Engineer: The target is leucine-responsive regulatory protein: MSIINVDRYDLALLTELQRDGHITNSALGQKVHLSTSQISRRVQRLEEAHVIERYTAVLDPAVVGLGVTAFTTVTLDRQGETRGELFEKLVETMPEVTECFSITGEADYILRIVAPDLAAFSEFMMTRLLRLPGVTNVKSNITLKKVKQSHELPLEHVMQPVKSHQRIKFSQ

The starting antibody Fv, numbered sequentially along each chain, is: VH: EVQLVESGGGLVQPGGSLRLSCAASGFTISIYNMSWVRQAPGKGLEWVSLIRKTEGSTYYADSVKGRFTISRDNSKNTLYLQMNSLRAEDTAVYYCAREGGKYYPLAFGVWGQGTLVTVSS VL: DIQMTQSPSSLSASVGDRVTITCQASQDILSFLNWYQQKPGKAPKLLIYDATKLETGVPSRFSGSGSGTDFTFTISSLQPEDIATYYCQQNVLFTETFGQGTKVEIK

Folding the sequences together gives this model.
């Protein structure tokens, strides 16, 4: 993929779009001091370059009745090279698992799991997750309070001189 | 309705290149694992390549590794197969297939009708 | 790579006969095996997933069994519309593989 050049206006409009993806081009133009036509062209360019991956709605879990969020670490047995791939394929089929990462350390994966209540969470754990092939250890931490959850990525580092690993280059 | 439509097949000389397209409708391509599967005339099915949903890791059959590249364009909801250094044994009907669904999460439940690629001098 | 060996390569049977096709994996694939039907000039159609489960709208005369490395596909009473080639396929890995296929014909 080619490197894409961005300027301070591109960074400003990315910042605003991360806060309100539903913002009109007119309102965005007022905030970043660009015409509506400039906003339209820049946003389209950023979308085509996949700097903006997609737009989505963020729902309030309480309103939709999801009262439990847990972070669960999973350890797999090391029998055969297929265990990790199979685990990942099966997790992809579980809507209760909203995030799954391969991690360093003693556990192999960490999952973010949502459920309506503890009974539903326990049922998911017992009937689905723990029954996956190769699972040898599972440790769940149920969240008590959402202190911070941000979907906004910081962009200040982009204004620094280009490093060889970046797909994005700042100009001006 | 859920559909996959392949295009871009044709006649090409050995050593040539061709890009196949698979237009998806009725679903968002990036949230499913997608594959190319081919079938030489009178022969069986051969899995060619897969691109994973979301993060987009790619996998290839040994027979095409280094010559073929699977990709997708999420803004056009389209899967691609770039085929380089084509050989006579690459002659086949190429199918686009979606992995997954509500009741068959890991099987190929949705297939296109295929596009013919012929590699001959 | 996981090799999938199907047998027989072809068979002929009469309407009403029980037809059995086997599929052997080169390593343990648990129950992650699917069966497809392909009629001439058409795309494959999923019949059975996870070794034993029928896809929606598939007639009950079709069934699958097995786990590990040895799998069996059965048509309990062959019908004229069942003339096709049948394929097994493992999906335990992202590098997926098909069996060679079994052509089924009516005598």
């Amino acid at each position: 993929m080619s490197i894409i050049n961005v300027d301070r206006y591109d960074l400003a409009l990315l910042t605003e779009l991360q806060r309100d993806g539903h913002i009109t081009n007119s309102a965005l133009g007022q905030k970043v001091h660009l015409s509506t036509s400039q906003i339209s062209r820049r946003v389209q360019r950023l979308e085509e370059a996949h700097v903006i991956e997609r737009y989505t709605a963020v729902l309030d879990p309480a309103v939709v009745g999801l009262g439990v969020t847990a972070f669960t670490t999973v350890t797999l047995d090391r029998q055969g090279e297929t265990r990790g791939e199979l685990f990942e394929k099966l997790v992809e089929t579980m809507p209760e698992v909203t995030e799954c990462f391969s991690i360093t350390g003693e556990a192999d994966y960490i999952l973010r799991i949502v459920a309506p209540d503890l009974a539903a969470f326990s049922e998911f754990m017992m009937t689905r997750l723990l029954r996956l092939p190769g699972v040898t250890n599972v440790k769940s931490n149920i969240t008590l309070k959402k202190v911070k959850q941000s979907h906004e990525l910081p962009l200040e580092h982009v204004m620094q001189p280009v490093k060889s690993h970046q797909r994005i280059k700042f100009s001006q | 309705e859920v559909q996959l439509v392949e295009s871009g097949g044709g006649l090409v000389q050995p050593g040539g290149s061709l890009r196949l397209s698979c237009a998806a409708s009725g679903f968002t391509i990036s949230i499913y694992n997608m594959s190319w599967v081919r079938q030489a005339p009178g022969k069986g099915l051969e899995w060619v390549s897969l691109i994973r949903k979301t993060e987009g890791s790619t996998y290839y059959a040994d027979s095409v590794k280094g010559r073929f590249t699977i990709s997708r364009d999420n803004s056009k909801n389209t899967l691609y197969l770039q085929m380089n250094s084509l050989r006579a044994e690459d002659t086949a009907v190429y199918y686009c297939a979606r992995e997954g669904g509500k009741y068959y999460p890991l099987a190929f439940g949705v297939w296109g009708q295929g596009t013919l690629v012929t590699v001959s001098s | 790579d996981i090799q999938m060996t199907q047998s027989p390569s072809s068979l002929s049977a009469s309407v009403g006969d029980r037809v059995t096709i086997t599929c052997q994996a080169s390593q343990d694939i648990l129950s992650f095996l699917n069966w497809y039907q392909q009629k001439p000039g058409k795309a494959p159609k999923l019949l059975i997933y996870d070794a034993t489960k029928l896809e929606t709208g598939v007639p009950s005369r079709f069934s699958g069994s097995g786990s590990g490395t040895d799998f069996t596909f059965t048509i309990s009473s062959l019908q004229p519309e069942d003339i096709a080639t049948y394929y097994c396929q493992q999906n335990v890995l992202f590098t997926e593989t098909f069996g060679q296929g079994t052509k089924v014909e009516i005598k």

Analyst: All the structures and binding changes here are a computational model's predictions, not observations.

Engineer: Say what alanine in place of VL Leu30, with leucine in place of VL Phe94, does to the interaction with the target.

Analyst: The pair is predicted to loosen it. Both substitutions shrink hydrophobic side chains, but neither this candidate nor the starting design has a reliable placement on the target, so contacts cannot explain the loss. The start remains the working design.

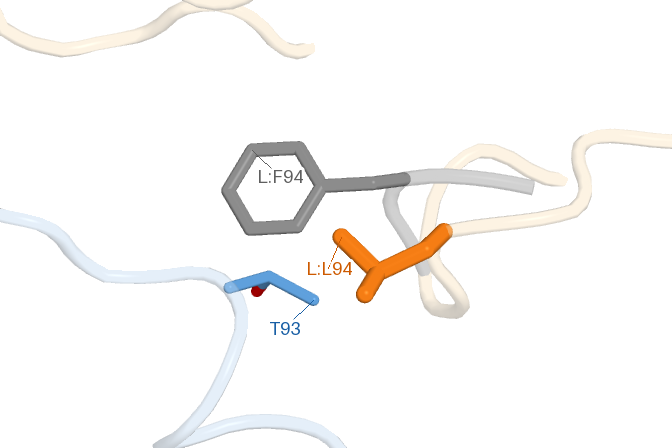
Leucine in place of VL Phe94 near target Thr93, with the old binder laid onto the new pose, the old side chain gray, the new one orange and target residues blue. Each close-up shows one of several predicted models, with close polar atoms joined by dashes; the text follows the consensus of the predictions, so the two can differ.

Engineer: Would glutamine in place of VL Val92 leave the binder binding any differently?

Analyst: Yes, more weakly, by prediction, so valine stays. A small hydrophobic residue in CDR-L3 becomes longer and polar, but the pose is still too uncertain to say why that hurts.

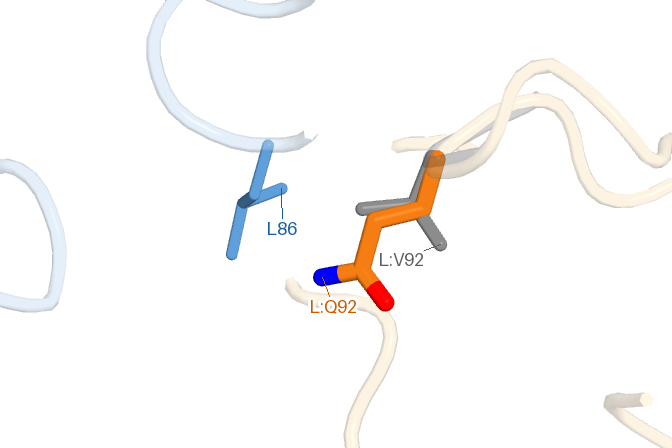
Glutamine in place of VL Val92 near target Leu86, with the old binder laid onto the new pose.

Engineer: Does glutamine in place of VH Glu99, with aspartate in place of VL Glu96, disrupt association?

Analyst: Yes, the modelled association suffers, and both glutamates stay. One substitution removes a negative charge from CDR-H3 and the other shortens an acid's reach in CDR-L3. Without a dependable pose, I cannot trace the result to either.

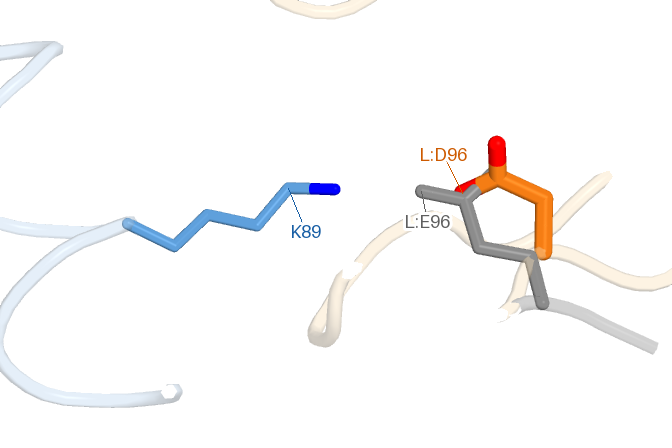
Aspartate in place of VL Glu96, with target Lys89.

Engineer: What does lysine in place of VH Pro105 do to the interaction?

Analyst: It is predicted to tighten it, and this candidate becomes the working design. The binder now settles into a credible pose, although the lysine makes no consistent contact with the target. Proline restricts the backbone, so replacing it may let CDR-H3 present its neighboring residues better, but that is an inference.

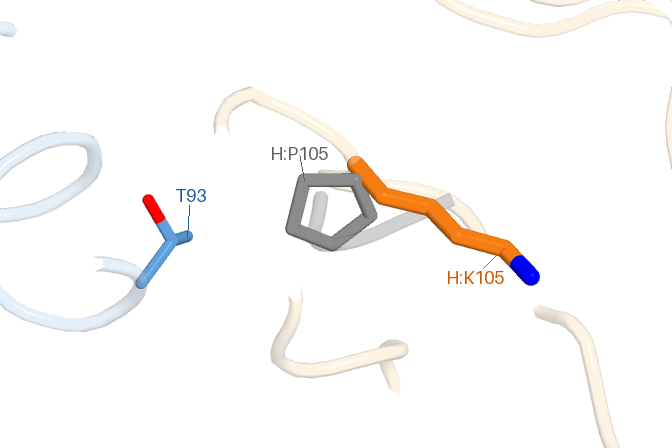
Lysine in place of VH Pro105, with target Thr93.

Engineer: Would methionine in place of VL Phe32 change how strongly it binds?

Analyst: No, predicted binding is essentially the same. This CDR-L1 phenylalanine rests against the target's helical Leu86 and Leu90, and methionine reaches both too. A flexible hydrophobic chain seems able to cover that patch here, but with nothing gained, phenylalanine stays.

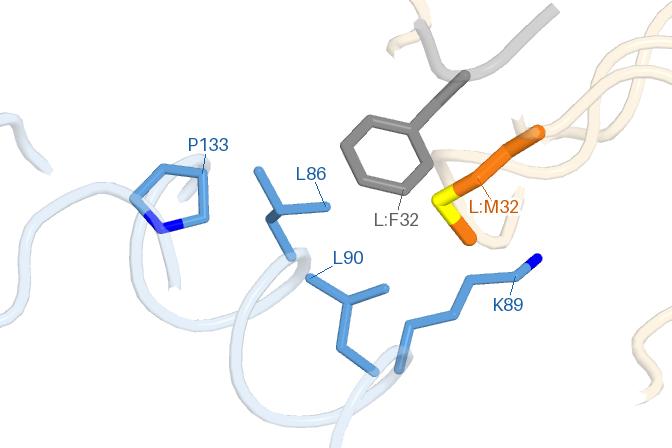
Methionine in place of VL Phe32, with target Leu86, Lys89, Leu90 and Pro133.

Engineer: Does aspartate in place of VH Asn33, with alanine in place of VH Tyr104, disrupt association?

Analyst: Yes, severely in the prediction, and the pair is dropped. VH Asn33 hydrogen-bonds to target Glu92, where aspartate would bring two negative charges together. VH Tyr104 lies against target Leu90, Met94 and Leu132 and hydrogen-bonds to the backbone of target Arg128, all beyond alanine's likely reach. Its own backbone also bonds to target Thr93. The candidate has no reliable pose, and either substitution could be responsible.

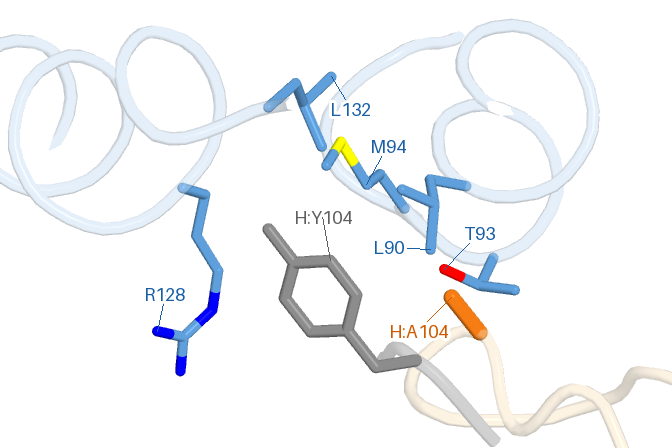
Alanine in place of VH Tyr104, laid onto the earlier design's pose, with target Leu90, Thr93, Met94, Arg128 and Leu132.

Engineer: Say what glycine in place of VH Arg52, with serine in place of VL Leu93, does.

Analyst: Nothing notable; the predicted interaction holds. Glycine gives up the arginine's salt bridges to target Glu88 and Glu92. Serine loses the leucine's packing against target Thr82 but keeps the backbone hydrogen bond to target Lys89. Meanwhile VH Leu106 gains contact with target Leu90, which may offset some of those losses. The working design is unchanged.

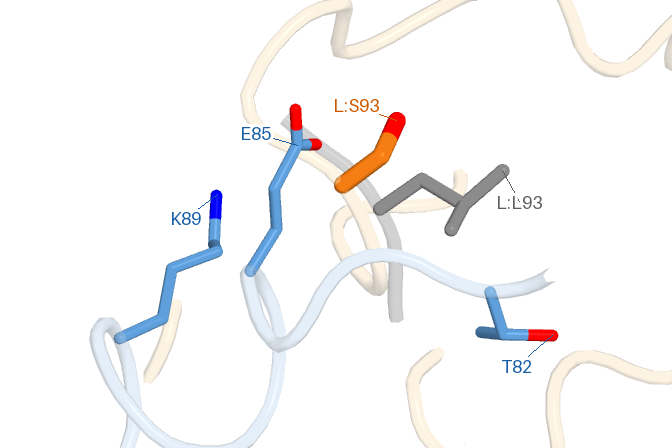
Serine in place of VL Leu93, with target Thr82, Glu85 and Lys89.

Engineer: Would asparagine in place of VH Arg52, on its own, make a difference?

Analyst: Yes, predicted binding is far weaker, so arginine stays. Neutral asparagine cannot form salt bridges with target Glu88 and Glu92, and the pose becomes uncertain. Yet the glycine candidate lacks those bridges too and holds up, so charge alone cannot explain this. Glycine's flexibility or the accompanying VL substitution may allow an adjustment unavailable here.

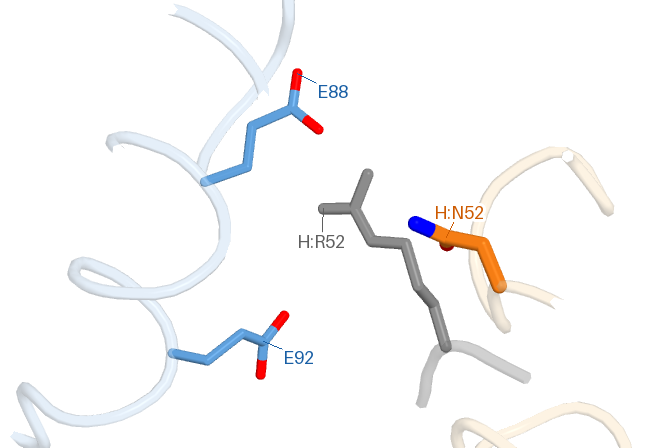
Asparagine in place of VH Arg52, with target Glu88 and Glu92.

Engineer: Does arginine in place of VH Ser30, with isoleucine in place of VL Leu30, disrupt association?

Analyst: No, the computed association is promoted, and both enter the working design. In CDR-H1, the serine has no lasting contact, whereas arginine lies against target Arg54. That adds packing but also brings like charges close. In CDR-L1, isoleucine touches target Pro133 just as leucine does. The contacts don't settle which substitution helps.

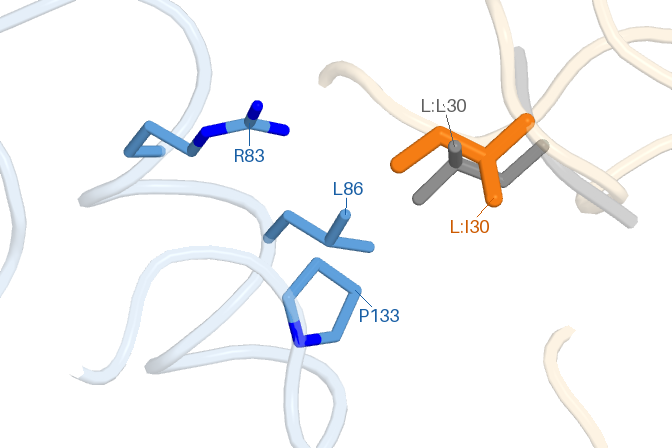
Isoleucine in place of VL Leu30, with target Arg83, Leu86 and Pro133.

Engineer: What does valine in place of VH Thr54 do to the interaction?

Analyst: It is predicted to loosen it greatly, and is not kept. Valine swaps a hydroxyl for a methyl at nearly the same size. This CDR-H2 threonine has no regular contact with the target, so the contacts don't explain why the binder loses its defined pose.

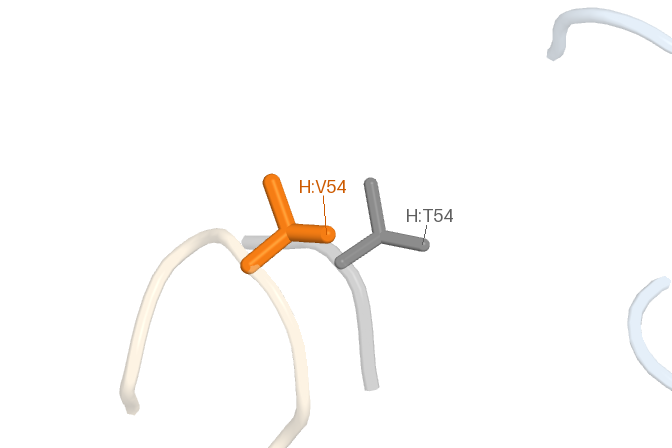
Valine in place of VH Thr54, with no target residue close enough to be drawn.

Engineer: Would lysine in place of VH Glu99, with arginine in place of VH Tyr103, alter binding?

Analyst: Yes, the model has it binding much more weakly, and neither is kept. VH Glu99 forms a salt bridge with target Lys89, which a lysine would be expected to repel. VH Tyr103 nestles against target Pro95, Glu96 and Arg128 and hydrogen-bonds to that glutamate. Arginine would sacrifice the ring and put positive charge near target Arg128. No trustworthy pose remains, and the two effects cannot be separated.

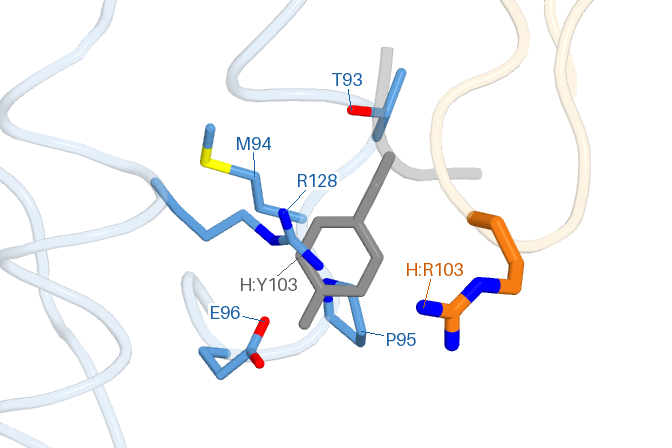
Arginine in place of VH Tyr103, laid onto the earlier design's pose, with target Thr93, Met94, Pro95, Glu96 and Arg128.

Engineer: Does methionine in place of VL Phe32 disrupt association in the current working design?

Analyst: Yes, this time the predicted association weakens, so phenylalanine stays. Methionine keeps target Leu90 but loses Leu86. VH Tyr103 also loses its contacts with target Glu96 and Arg128, while VH Tyr104 picks up target Pro95. The working design now differs at position 30 of both chains, which suggests that tolerance for methionine depends on its surroundings.

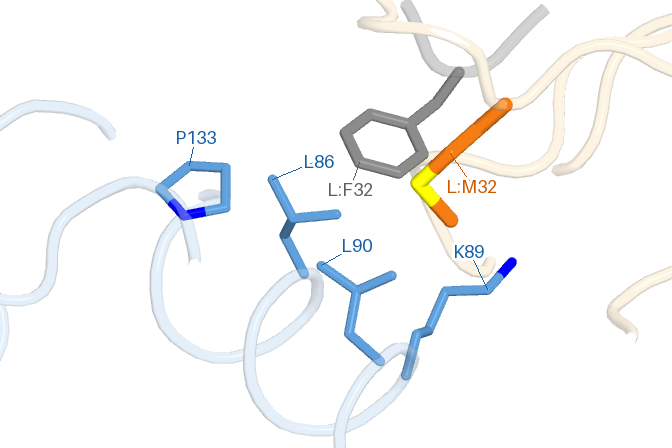
Methionine in place of VL Phe32, with target Leu86, Lys89, Leu90 and Pro133.

Engineer: Say what serine in place of VL Asn91 does.

Analyst: It tightens the modelled interaction and joins the working design. Both residues hydrogen-bond to target Lys89 through their backbone, so no new contact accounts for the gain. The smaller side chain may simply fit better within CDR-L3.

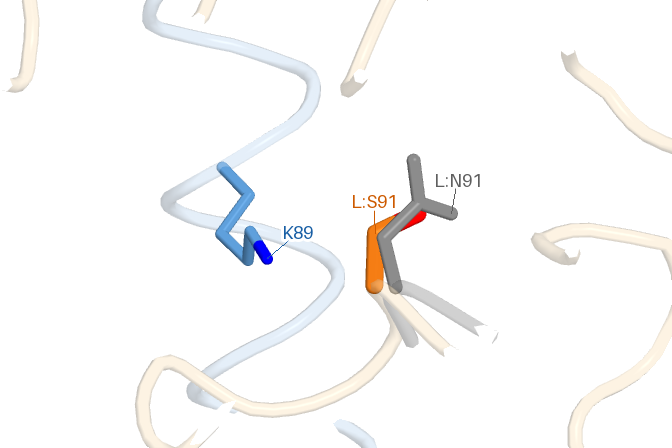
Serine in place of VL Asn91, with target Lys89.

Engineer: Would valine in place of VH Thr54, now with alanine in place of VH Gly56, bind any differently?

Analyst: Yes, more strongly in the prediction, and both are carried forward. VH position 54 only grazes target Glu92 with either side chain, and position 56 has no stable contact before or after. Alanine might steady CDR-H2, but VL Ser91 is also new since valine's earlier setback, so alanine cannot be credited with the reversal.

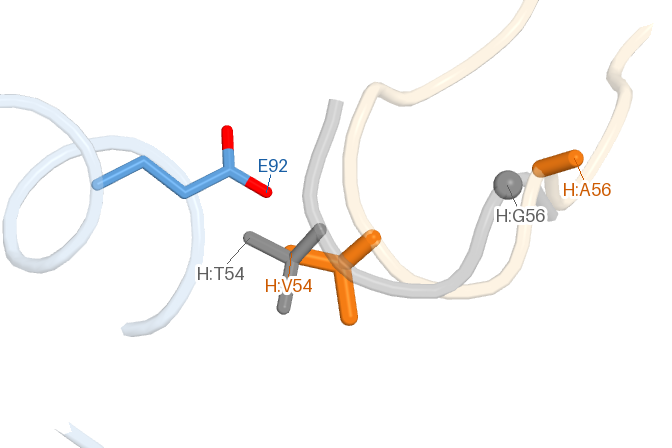
Valine in place of VH Thr54 and alanine in place of VH Gly56, with target Glu92.

Engineer: Does threonine in place of VH Ser57, with threonine in place of VL Lys53, disrupt association?

Analyst: No, predicted association is about the same. Neither position, in CDR-H2 and CDR-L2 respectively, engages the target consistently before or after, which fits the lack of effect. The working design stands.

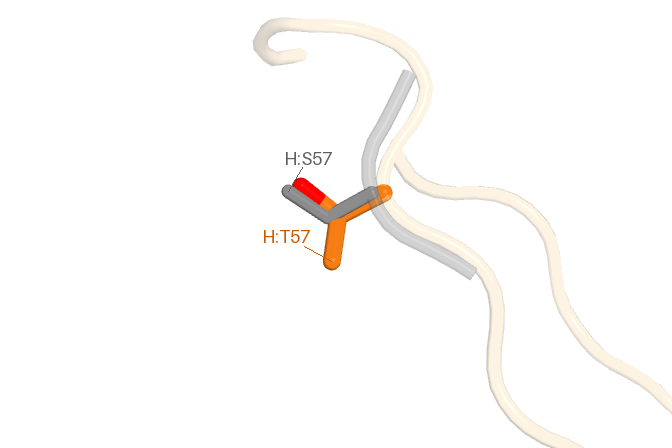
Threonine in place of VH Ser57, with no target residue close enough to be drawn.

Engineer: Which design comes out best overall?

Analyst: The one carrying VH Arg30, Val54, Ala56 and Lys105 with VL Ile30 and Ser91. It is predicted to bind far better than the start, with moderate confidence in its interface: VH: EVQLVESGGGLVQPGGSLRLSCAASGFTIRIYNMSWVRQAPGKGLEWVSLIRKVEASTYYADSVKGRFTISRDNSKNTLYLQMNSLRAEDTAVYYCAREGGKYYKLAFGVWGQGTLVTVSS VL: DIQMTQSPSSLSASVGDRVTITCQASQDIISFLNWYQQKPGKAPKLLIYDATKLETGVPSRFSGSGSGTDFTFTISSLQPEDIATYYCQQSVLFTETFGQGTKVEIK

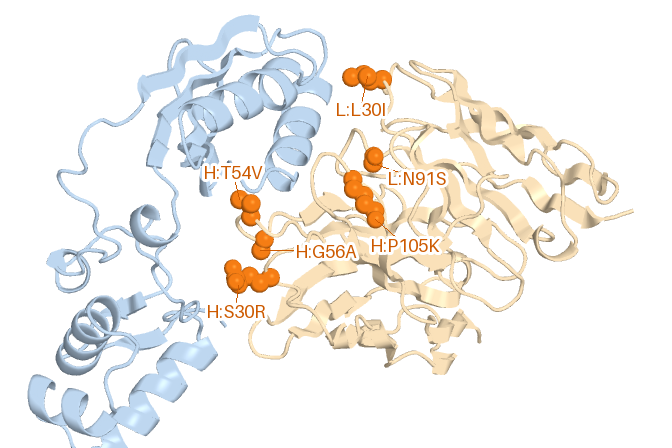
The whole final complex, with the target pale blue, the binder pale orange and side chains that differ from the start as orange spheres.

Engineer: What does this target want from a binder?

Analyst: The predictions favor matching the charges along its helix. Target Lys89 takes salt bridges from VH Glu99 and VL Glu96, plus backbone hydrogen bonds from VL Ser91 and Leu93. Target Glu88 and Glu92 pair with VH Arg52, and VH Asn33 and Lys53 add hydrogen bonds at target Glu92.

They also favor aromatic and hydrophobic cover. VH Tyr103 and Tyr104 combine ring packing with hydrogen bonds around target Leu90, Thr93 through Glu96, Arg128 and Leu132. VL Phe32 covers target Leu86 and Leu90, and VH Leu106 adds packing on target Lys89 and Leu90. At the edges, VL Val92, Leu93 and Phe94 lie along target Thr82 and Glu85, and VL Ile30 meets target Pro133.

Away from direct contact, they favor lysine over proline at VH 105, and valine at VH 54 only in the setting that includes VH Ala56 and VL Ser91. They argue against asparagine at VH 52 and methionine at VL 32. Replacing the CDR-H3 tyrosines or putting like charges opposite target Lys89 and Glu92 also looks risky, though that evidence comes only from paired substitutions.